The starting design was an antibody Fv modelled against an acyl carrier protein from Bacillaceae, with its heavy chain lying along one helical stretch of the target and its light chain reaching a second. All the structures and binding effects described here are predictions, however plausible they look, and none was measured.

Target sequence: MKIAFEIVAKHISEIAHVPIDNIKKESKFQDDLGIDSLKLVNLFIQLAEVTGVEFNRFLLAEDLKTVGGIYFAITKGEDNDNN

Starting Fv: VH: QVQLVESGGGVVQPGRSLRLSCAASGFTFSDFVMHWVRQAPGKGLEWVALILSDGSKQYYSDSVKGRFTISRDNSKNTLYLQLKSLRPDDTAVYYCVGFGFEDFSKPIFHWGQGTLVTVSS VL: DIQMTQSPSSLSASIGDRVTITCRASRHIDKALNWYQHKPGRAPKLLIYEASKLEAGVPSRFSGSGSGTDFTFTISSLQPEDFATYYCQQLASIRWAFGGGTKVDIK

The predicted pose of the binder on its target:
Amino acid sequence: MKIAFEIVAKHISEIAHVPIDNIKKESKFQDDLGIDSLKLVNLFIQLAEVTGVEFNRFLLAEDLKTVGGIYFAITKGEDNDNN
Amino acid sequence: QVQLVESGGGVVQPGRSLRLSCAASGFTFSDFVMHWVRQAPGKGLEWVALILSDGSKQYYSDSVKGRFTISRDNSKNTLYLQLKSLRPDDTAVYYCVGFGFEDFSKPIFHWGQGTLVTVSS
Amino acid sequence: DIQMTQSPSSLSASIGDRVTITCRASRHIDKALNWYQHKPGRAPKLLIYEASKLEAGVPSRFSGSGSGTDFTFTISSLQPEDFATYYCQQLASIRWAFGGGTKVDIK
Repeated sequence: MKIAFEIVAKHISEIAHVPIDNIKKESKFQDDLGIDSLKLVNLFIQLAEVTGVEFNRFLLAEDLKTVGGIYFAITKGEDNDNN
Repeated sequence: QVQLVESGGGVVQPGRSLRLSCAASGFTFSDFVMHWVRQAPGKGLEWVALILSDGSKQYYSDSVKGRFTISRDNSKNTLYLQLKSLRPDDTAVYYCVGFGFEDFSKPIFHWGQGTLVTVSS
Repeated sequence: DIQMTQSPSSLSASIGDRVTITCRASRHIDKALNWYQHKPGRAPKLLIYEASKLEAGVPSRFSGSGSGTDFTFTISSLQPEDFATYYCQQLASIRWAFGGGTKVDIK
């Protein structure tokens, strides 16, 4: 099942206390959302829980700086998911 | 200087309780997810528990679930582990570990020196 | 939960020997694997992260390889300070798991 960007954005908005309208794929965690690198583990644990995606995908994401980078990591293997 | 210092270990009888502390300095403690890891004598490392940076959620290994409680006080930069209903196989050195990311690319692990808990009659 | 099977449990080697240690994960963990050196009375020291990336300040004689379920850690030329116990750790789950450890002793 493909996870919608709106679902991921809603969870980030709730976890980080950022207005959902500020959260776009281009949004930078630090510069745009006030989420520094040290806080990423906490964010990833909570995202993994609410999305059902394994923590591994967040940890090894190629782009950790932007919301779009994390969204891509979550959805990258969707065609390989069990049907 | 990054530093994690565990304390509160000692010798206790089976069935008793202990509270371990881990004092943090030299980094922003409230930004880190914190873990406890232990090592029994002659055995390997075993993950025990973790707590989210704001203290809102805790996770435990099956070996300690229901007996141990992890907590934190971010105003005191201190992590805790409450050990209840202690058994001889809880004998170990207990380490606190901070987990975070540096520069949006590299994981960081901060380890303490450990505190020894011995559970014996 | 993910189990890590590490081998051998111990080995004896001489200074200058090549040492190889393996870990196998019970399921696919991609490259989410660390290697640590642990000496008595000290905290574990991170040597390798992301299966193959060398931690800053760690000598280049240490290396790691692998992805998925099978991982290898190598010391290319054993030095006197390398006698220690080595552990792998999976980070694919927030519920960490470590290999059983490999004690490297002088022959």

Antibody residues carry the prefix H: or L:, and residues without a prefix belong to the target. Numbering is sequential along each chain and follows no antibody scheme.

In the starting model, CDR-H1 and CDR-H2 followed the target's helical stretch from Leu38 to Glu49. CDR-H3 laid three phenylalanines, H:Phe99, H:Phe101 and H:Phe104, over a largely hydrophobic surface that included Leu40, Val41, Phe55, Leu59 and Leu64, and its backbone hydrogen-bonded to Ser37. The light chain met Glu54, Phe55, Asn56 and Leu60. Each trial was compared with the parent sequence, meaning the best design up to that point.

Trial 1 made the change H:F99L in CDR-H3, and computed binding went down sharply. The phenylalanine had rested against Val41 and Phe55, whereas leucine kept no steady contact with the target. CDR-H1 loosened as well, with H:Asp31 leaving Lys39 and H:Phe32 leaving Leu38. Leucine is hydrophobic but shorter, so the ring's reach and flat face were probably needed to bridge the two helical stretches.

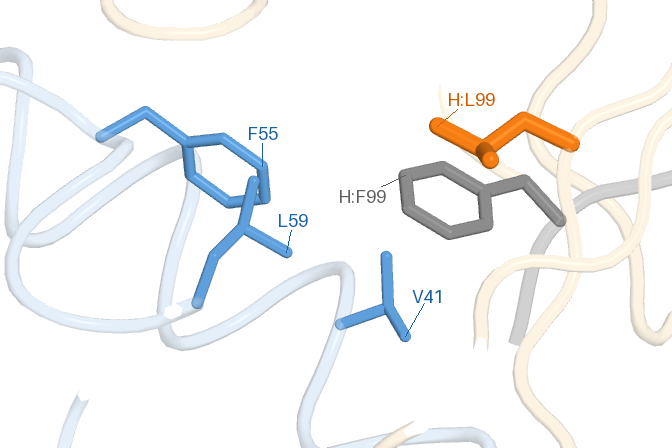
H:F99L beside target Val41, Phe55 and Leu59, with the old side chain in gray, the new one in orange and the target's residues in blue. Only one of the repeated predictions is pictured each time, with dashes for its possible hydrogen bonds; the discussion ignores those that don't recur across predictions.

In trial 2, H:Y59F in CDR-H2 left computed binding about the same. Tyrosine had touched Ile45 and Glu49 and hydrogen-bonded to the latter. Phenylalanine, lacking the hydroxyl, kept only the packing against Glu49. That hydrogen bond apparently contributed little, as often happens where water can serve as an alternative partner. The parent sequence kept its tyrosine.

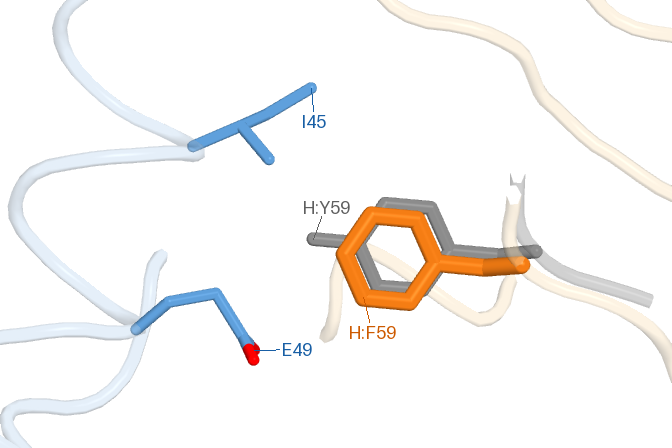
H:Y59F with target Ile45 and Glu49.

Trial 3 tried H:S105T, which was expected to make no real difference to affinity. Serine at this CDR-H3 position only grazed Leu64, and so did threonine. The added methyl group found nothing new to bury, and the change was not carried forward.

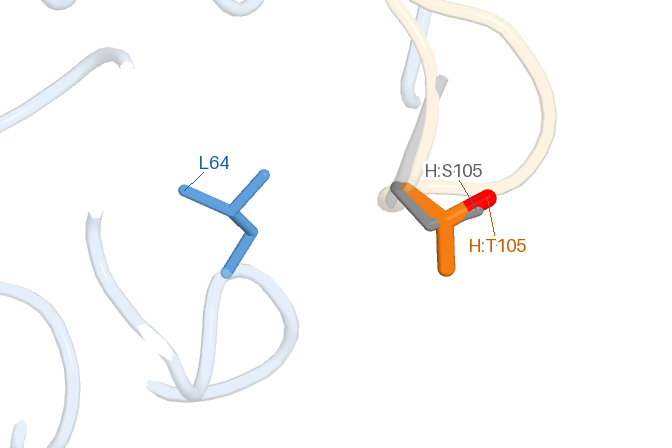
H:S105T next to target Leu64.

Trial 4 combined H:D31I/H:V33L/H:S105T/L:E50D, and computed binding fell a long way. The variant could not be placed reliably on the target, so only the old contacts can be described. In CDR-H1, H:Asp31 had lain against Leu38 and Lys39, near the like-charged Asp36, while H:Val33 had fitted against Val41, Asn42 and Ile45. L:Glu50 in CDR-L2 had touched Leu60. A longer side chain at H:33 might crowd the helix, and a shorter one at L:50 might fall short of its partner. H:S105T had been neutral alone, but the other changes could not be separated.

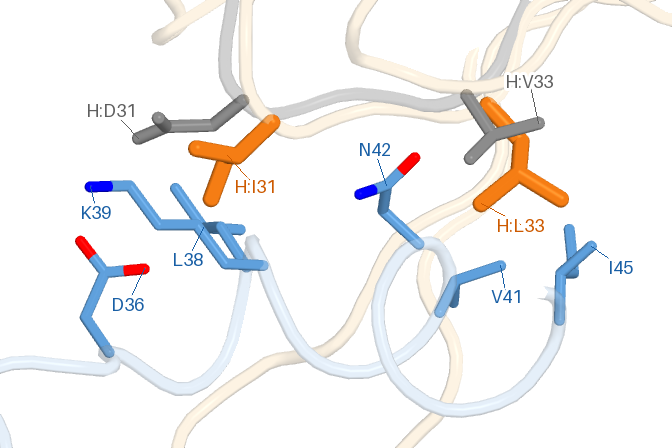
H:V33L and H:D31I laid onto the parent's pose, with target Asp36, Leu38, Lys39, Val41, Asn42 and Ile45.

The change in trial 5, L:D30T in CDR-L1, was expected to reduce affinity. Aspartate had packed against Leu60, while threonine merely brushed Leu60 and Asn56. Removing a charge beside a leucine might seem attractive, but the branched replacement appears to have fitted this spot less closely.

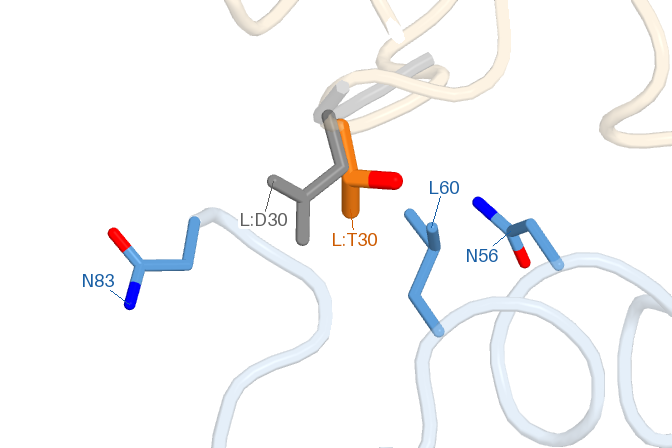
L:D30T with target Asn56, Leu60 and Asn83.

With H:F104S in trial 6, computed binding dropped steeply. This CDR-H3 phenylalanine had spread across Gln30, Asp36, Ser37, Leu40, Leu64 and Lys65, with its backbone hydrogen-bonded to Ser37. Serine retained just a glancing touch on Leu64 and Lys65. Farther away, CDR-H1 lost packing on Leu38, Lys39 and Asn42. The ring seems to have been an anchor, covering both leucines and the nonpolar parts of nearby polar side chains, and helping to seat the rest of the heavy chain.

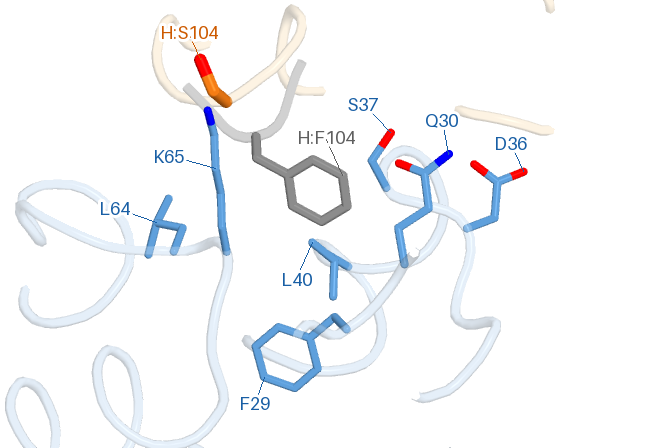
H:F104S among target Gln30, Asp36, Ser37, Leu40, Leu64 and Lys65.

Trial 7 introduced H:F101L/H:F104V/H:I108F/L:D30S, a set expected to reduce affinity greatly. H:Phe101 had covered Leu40, Val41, Leu59 and Leu64, whereas leucine touched Val41 and Phe44. Valine at H:104 still reached Ser37, Leu40, Leu64 and Lys65, but missed Gln30 and Asp36. Both positions lost their backbone hydrogen bonds to Ser37, L:Ser30 made only slight contact with Asn56 and Leu60, and CDR-H1 loosened as in trial 6.

There were some new contacts, with H:Phe108 settling on Leu38, and H:Pro107 and L:Leu91 on Leu59. Shrinking two central aromatic residues together plausibly outweighed these, although the trial did not isolate any one change.

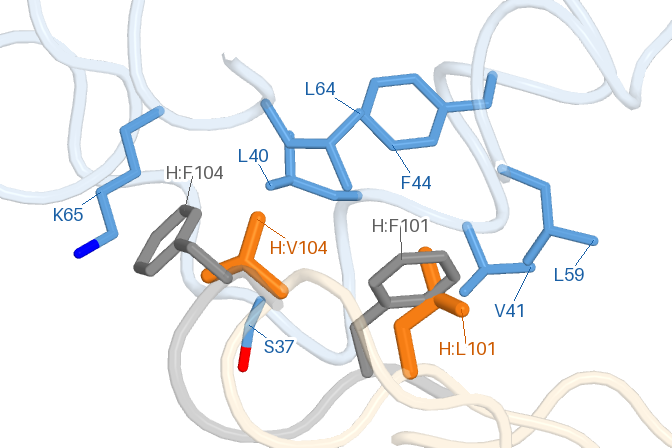
H:F104V and H:F101L with target Ser37, Leu40, Val41, Phe44, Leu59, Leu64 and Lys65.

Trial 8 made the CDR-H2 change H:L52I, and computed binding went up. Leucine had touched Ile45 and Gln46, while isoleucine touched only Gln46. Elsewhere, H:Asp31 gained a salt bridge to Lys39, but H:Ser53 lost a hydrogen bond to Asn42 and H:Tyr59 came away from Ile45. These contacts do not readily explain the improvement, though branching closer to the backbone may have altered how the loop sat. This variant became the parent sequence.

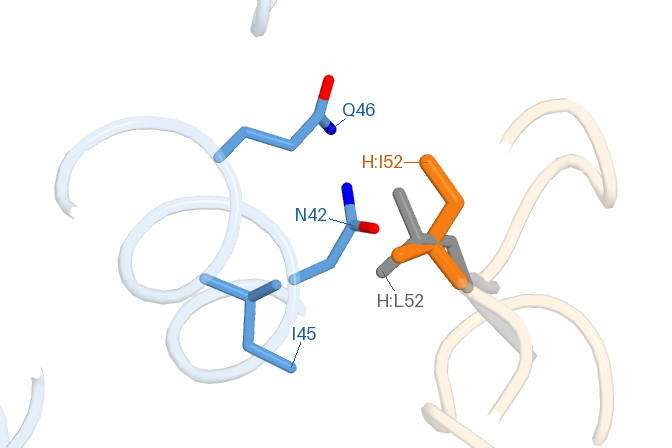
H:L52I facing target Asn42, Ile45 and Gln46.

In trial 9, H:I52V was expected to reduce affinity relative to the new parent. Valine touched Ile45 in place of Gln46, while H:Phe101 picked up Phe44 and L:Leu91 picked up Leu59. Since valine shares isoleucine's branching, that feature alone was not enough. Taken with the leucine result, this suggests that both length and shape mattered at H:52, and isoleucine stayed.

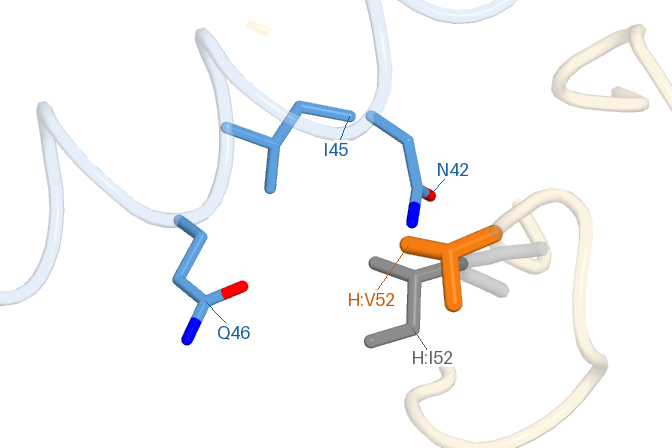
H:I52V with target Asn42, Ile45 and Gln46.

Trial 10 brought together H:V33W/H:F99L/L:L91Y/L:S93W, and computed binding went down heavily. No dependable binding arrangement emerged. In the parent, H:Val33 had sat directly against the helix at Val41, Asn42 and Ile45, and the CDR-L3 residues L:Leu91 and L:Ser93 had lightly touched the region around Phe55. Three bulky aromatics may have been more than these spaces could hold. The set also included H:F99L, already damaging alone, so the result said little about either tryptophan.

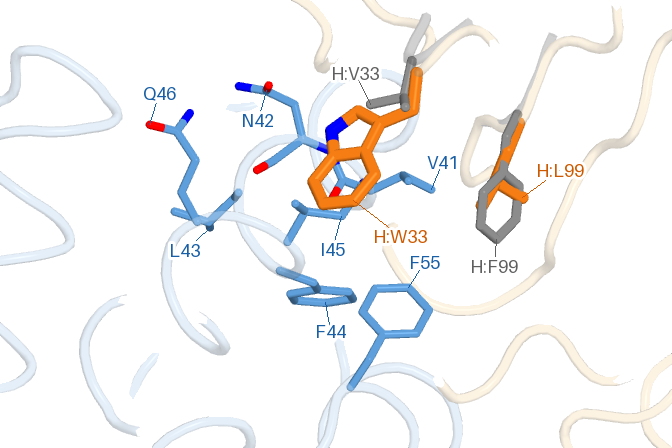
H:V33W and H:F99L laid onto the parent's pose, with target Val41, Asn42, Ile45 and Phe55.

On its own in trial 11, L:L91Y was expected to reduce affinity by a large margin. Leucine had skimmed Phe55, Asn56 and Leu59, and tyrosine packed more firmly on Leu59. Hydrogen bonds formed from H:Ser53 to Asn42 and from the L:Ile29 backbone to Asn56. However, H:Val33 lost its contact with Asn42, and H:Glu102 lost a backbone hydrogen bond that it had made to Ser37 in the parent. One possible reading is that the larger ring disturbed the seating of the neighbouring heavy chain.

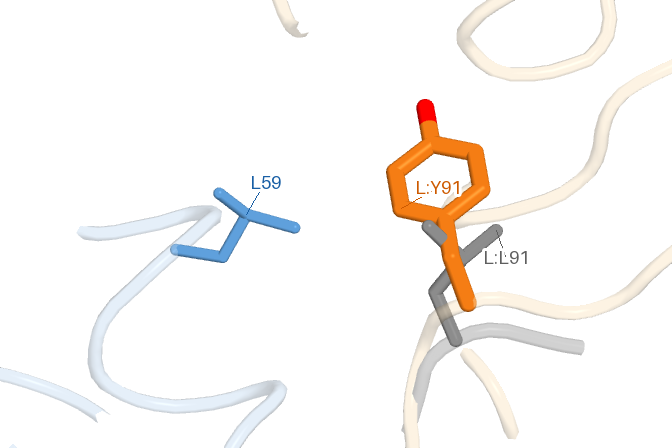
L:L91Y beside target Leu59.

For trial 12 the changes were H:Y59S/H:F101Q/H:D103F/L:D30E, and computed binding was far lower. The model gave no trustworthy placement for this variant. In the parent, H:Tyr59 had hydrogen-bonded to Glu49, the H:Asp103 backbone had bonded to Ser37, and L:Asp30 had rested on Leu60. H:Phe101 had packed among Leu40, Val41, Leu59 and Leu64. Putting a polar amide into that greasy patch is a reasonable suspect, but any of the changes could have contributed.

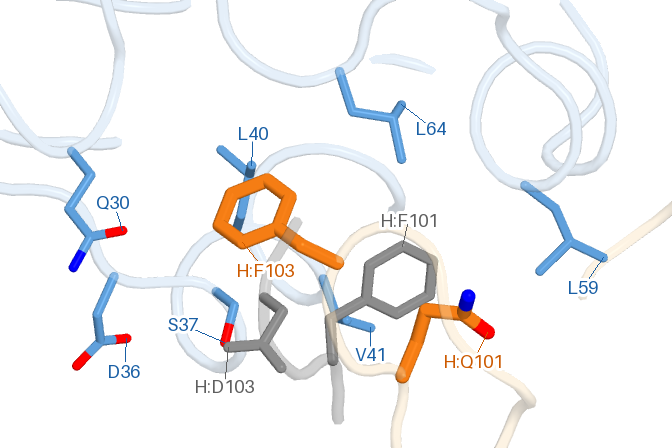
H:F101Q and H:D103F with target Asp36, Ser37, Leu40, Val41, Leu59 and Leu64.

Trial 13 tested L:L91V, and computed binding went down, though less than with tyrosine. Valine also packed on Leu59, and H:Ser53 again recovered its hydrogen bond to Asn42, so the contacts leave the loss unexplained. With both a larger and a smaller residue faring worse, leucine may have been the best fit for the space within the antibody itself. It remained in the parent sequence.

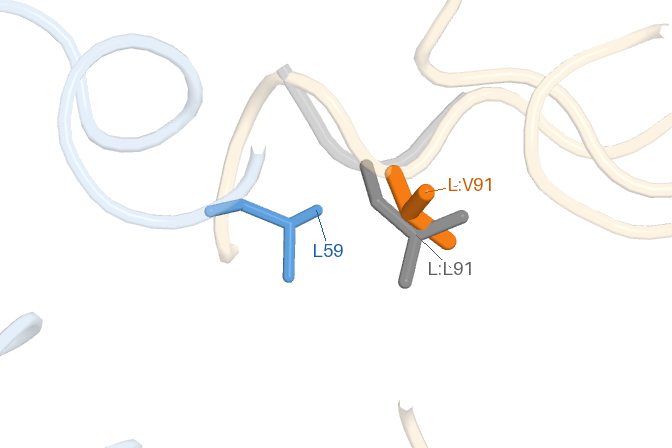
L:L91V beside target Leu59.

Trial 14 made the change H:G100S in CDR-H3, which was expected to enhance affinity. Glycine had only grazed Leu38 and Val41. Serine packed against Leu38 and hydrogen-bonded to its backbone, and H:Ser53 regained its bond to Asn42. In exchange, the backbone bonds from H:Phe101 to Leu38 and from H:Glu102 to Ser37 disappeared. Backbone groups near the start of a helix often lack partners, and a small hydroxyl is well suited to supplying one. Replacing glycine may also have steadied the loop. H:G100S joined H:L52I in the parent sequence.

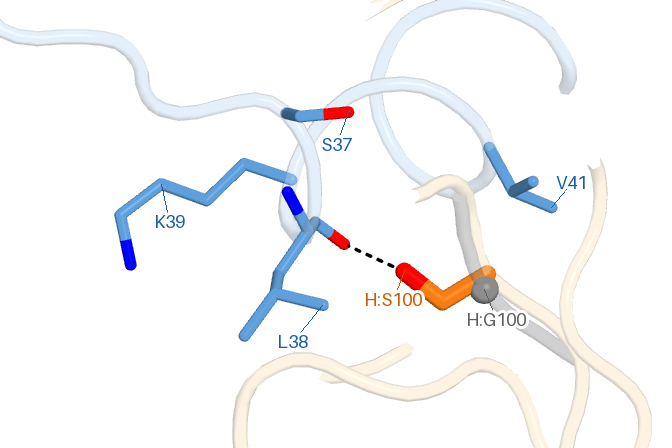
H:G100S with target Ser37, Leu38, Lys39 and Val41.

In trial 15, the CDR-H1 charge reversal H:D31K left computed binding essentially unchanged. Aspartate had formed a salt bridge with Lys39 while sitting near the like-charged Asp36. Lysine bridged to Asp36 instead, and packed along Asp36, Leu38 and Lys39. Because the target offers both charges side by side, the change probably traded one attraction and repulsion for another. The parent sequence stayed as it was.

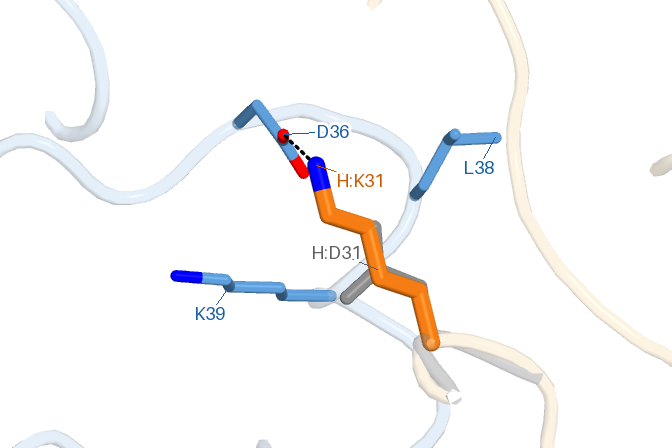
H:D31K with target Asp36, Leu38 and Lys39.

Trial 16 combined H:D31K/H:F101M/L:R27F/L:A92G, and computed binding went up. H:Lys31 again paired with Asp36. H:Met101 gave up the ring's contacts with Val41 and Leu59, but kept Leu40, Leu64 and the backbone bond to Ser37, and restored the backbone bond to Leu38. H:Ser100 lost its packing on Leu38 while keeping its hydrogen bond. In CDR-L1, L:Phe27 lay against Glu54, where arginine had made a salt bridge. In CDR-L3, alanine had packed on Asn56 and bonded to its backbone, whereas L:Gly92 bonded to the backbones of both Phe55 and Asn56.

A flexible methionine and a glycine may have let the two CDR3 backbones meet the target more closely. H:D31K had been neutral alone, and the other changes were not tested singly, so the gain can only be credited to the set. All four were carried forward.

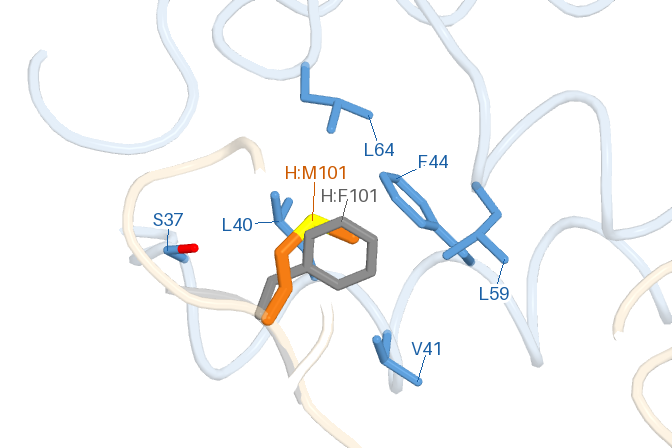
H:F101M with target Ser37, Leu40, Val41, Phe44, Leu59 and Leu64.

The best design overall was the trial 16 variant, carrying H:D31K/H:L52I/H:G100S/H:F101M/L:R27F/L:A92G. It was expected to have much greater affinity than the starting Fv, and its interface was modelled with confidence.

Final Fv: VH: QVQLVESGGGVVQPGRSLRLSCAASGFTFSKFVMHWVRQAPGKGLEWVALIISDGSKQYYSDSVKGRFTISRDNSKNTLYLQLKSLRPDDTAVYYCVGFSMEDFSKPIFHWGQGTLVTVSS VL: DIQMTQSPSSLSASIGDRVTITCRASFHIDKALNWYQHKPGRAPKLLIYEASKLEAGVPSRFSGSGSGTDFTFTISSLQPEDFATYYCQQLGSIRWAFGGGTKVDIK

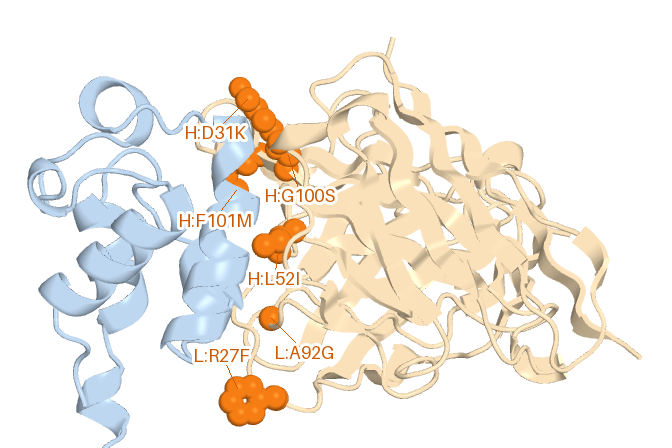
The whole final complex, with the target in pale blue, the Fv in pale orange and the side chains that differ from the start as orange spheres.

For this target, the predictions favor a hydrophobic CDR-H3 that carries the interface, with phenylalanine at H:99 against Val41 and Phe55, and phenylalanine at H:104 over Leu40, Leu64 and their neighbours. At H:101 they support a sizeable nonpolar side chain, either phenylalanine or, alongside its accompanying changes, methionine. They also favor serine at H:100, bonding to the Leu38 backbone, and isoleucine at H:52, against Gln46. The best model held backbone hydrogen bonds to Ser37 and Leu38 through CDR-H3, and to Phe55 and Asn56 through L:Gly92.

On the light chain, the predictions prefer leucine at L:91 near Leu59 and aspartate at L:30 against Leu60. They are more tolerant elsewhere, accepting either charge at H:31, loss of the hydroxyl at H:59, and serine or threonine at H:105. They argue against shrinking H:Phe99 or H:Phe104 and against resizing L:Leu91. More tentatively, since the evidence came from combined changes, they discourage extra bulk at H:33 and a polar side chain at H:101.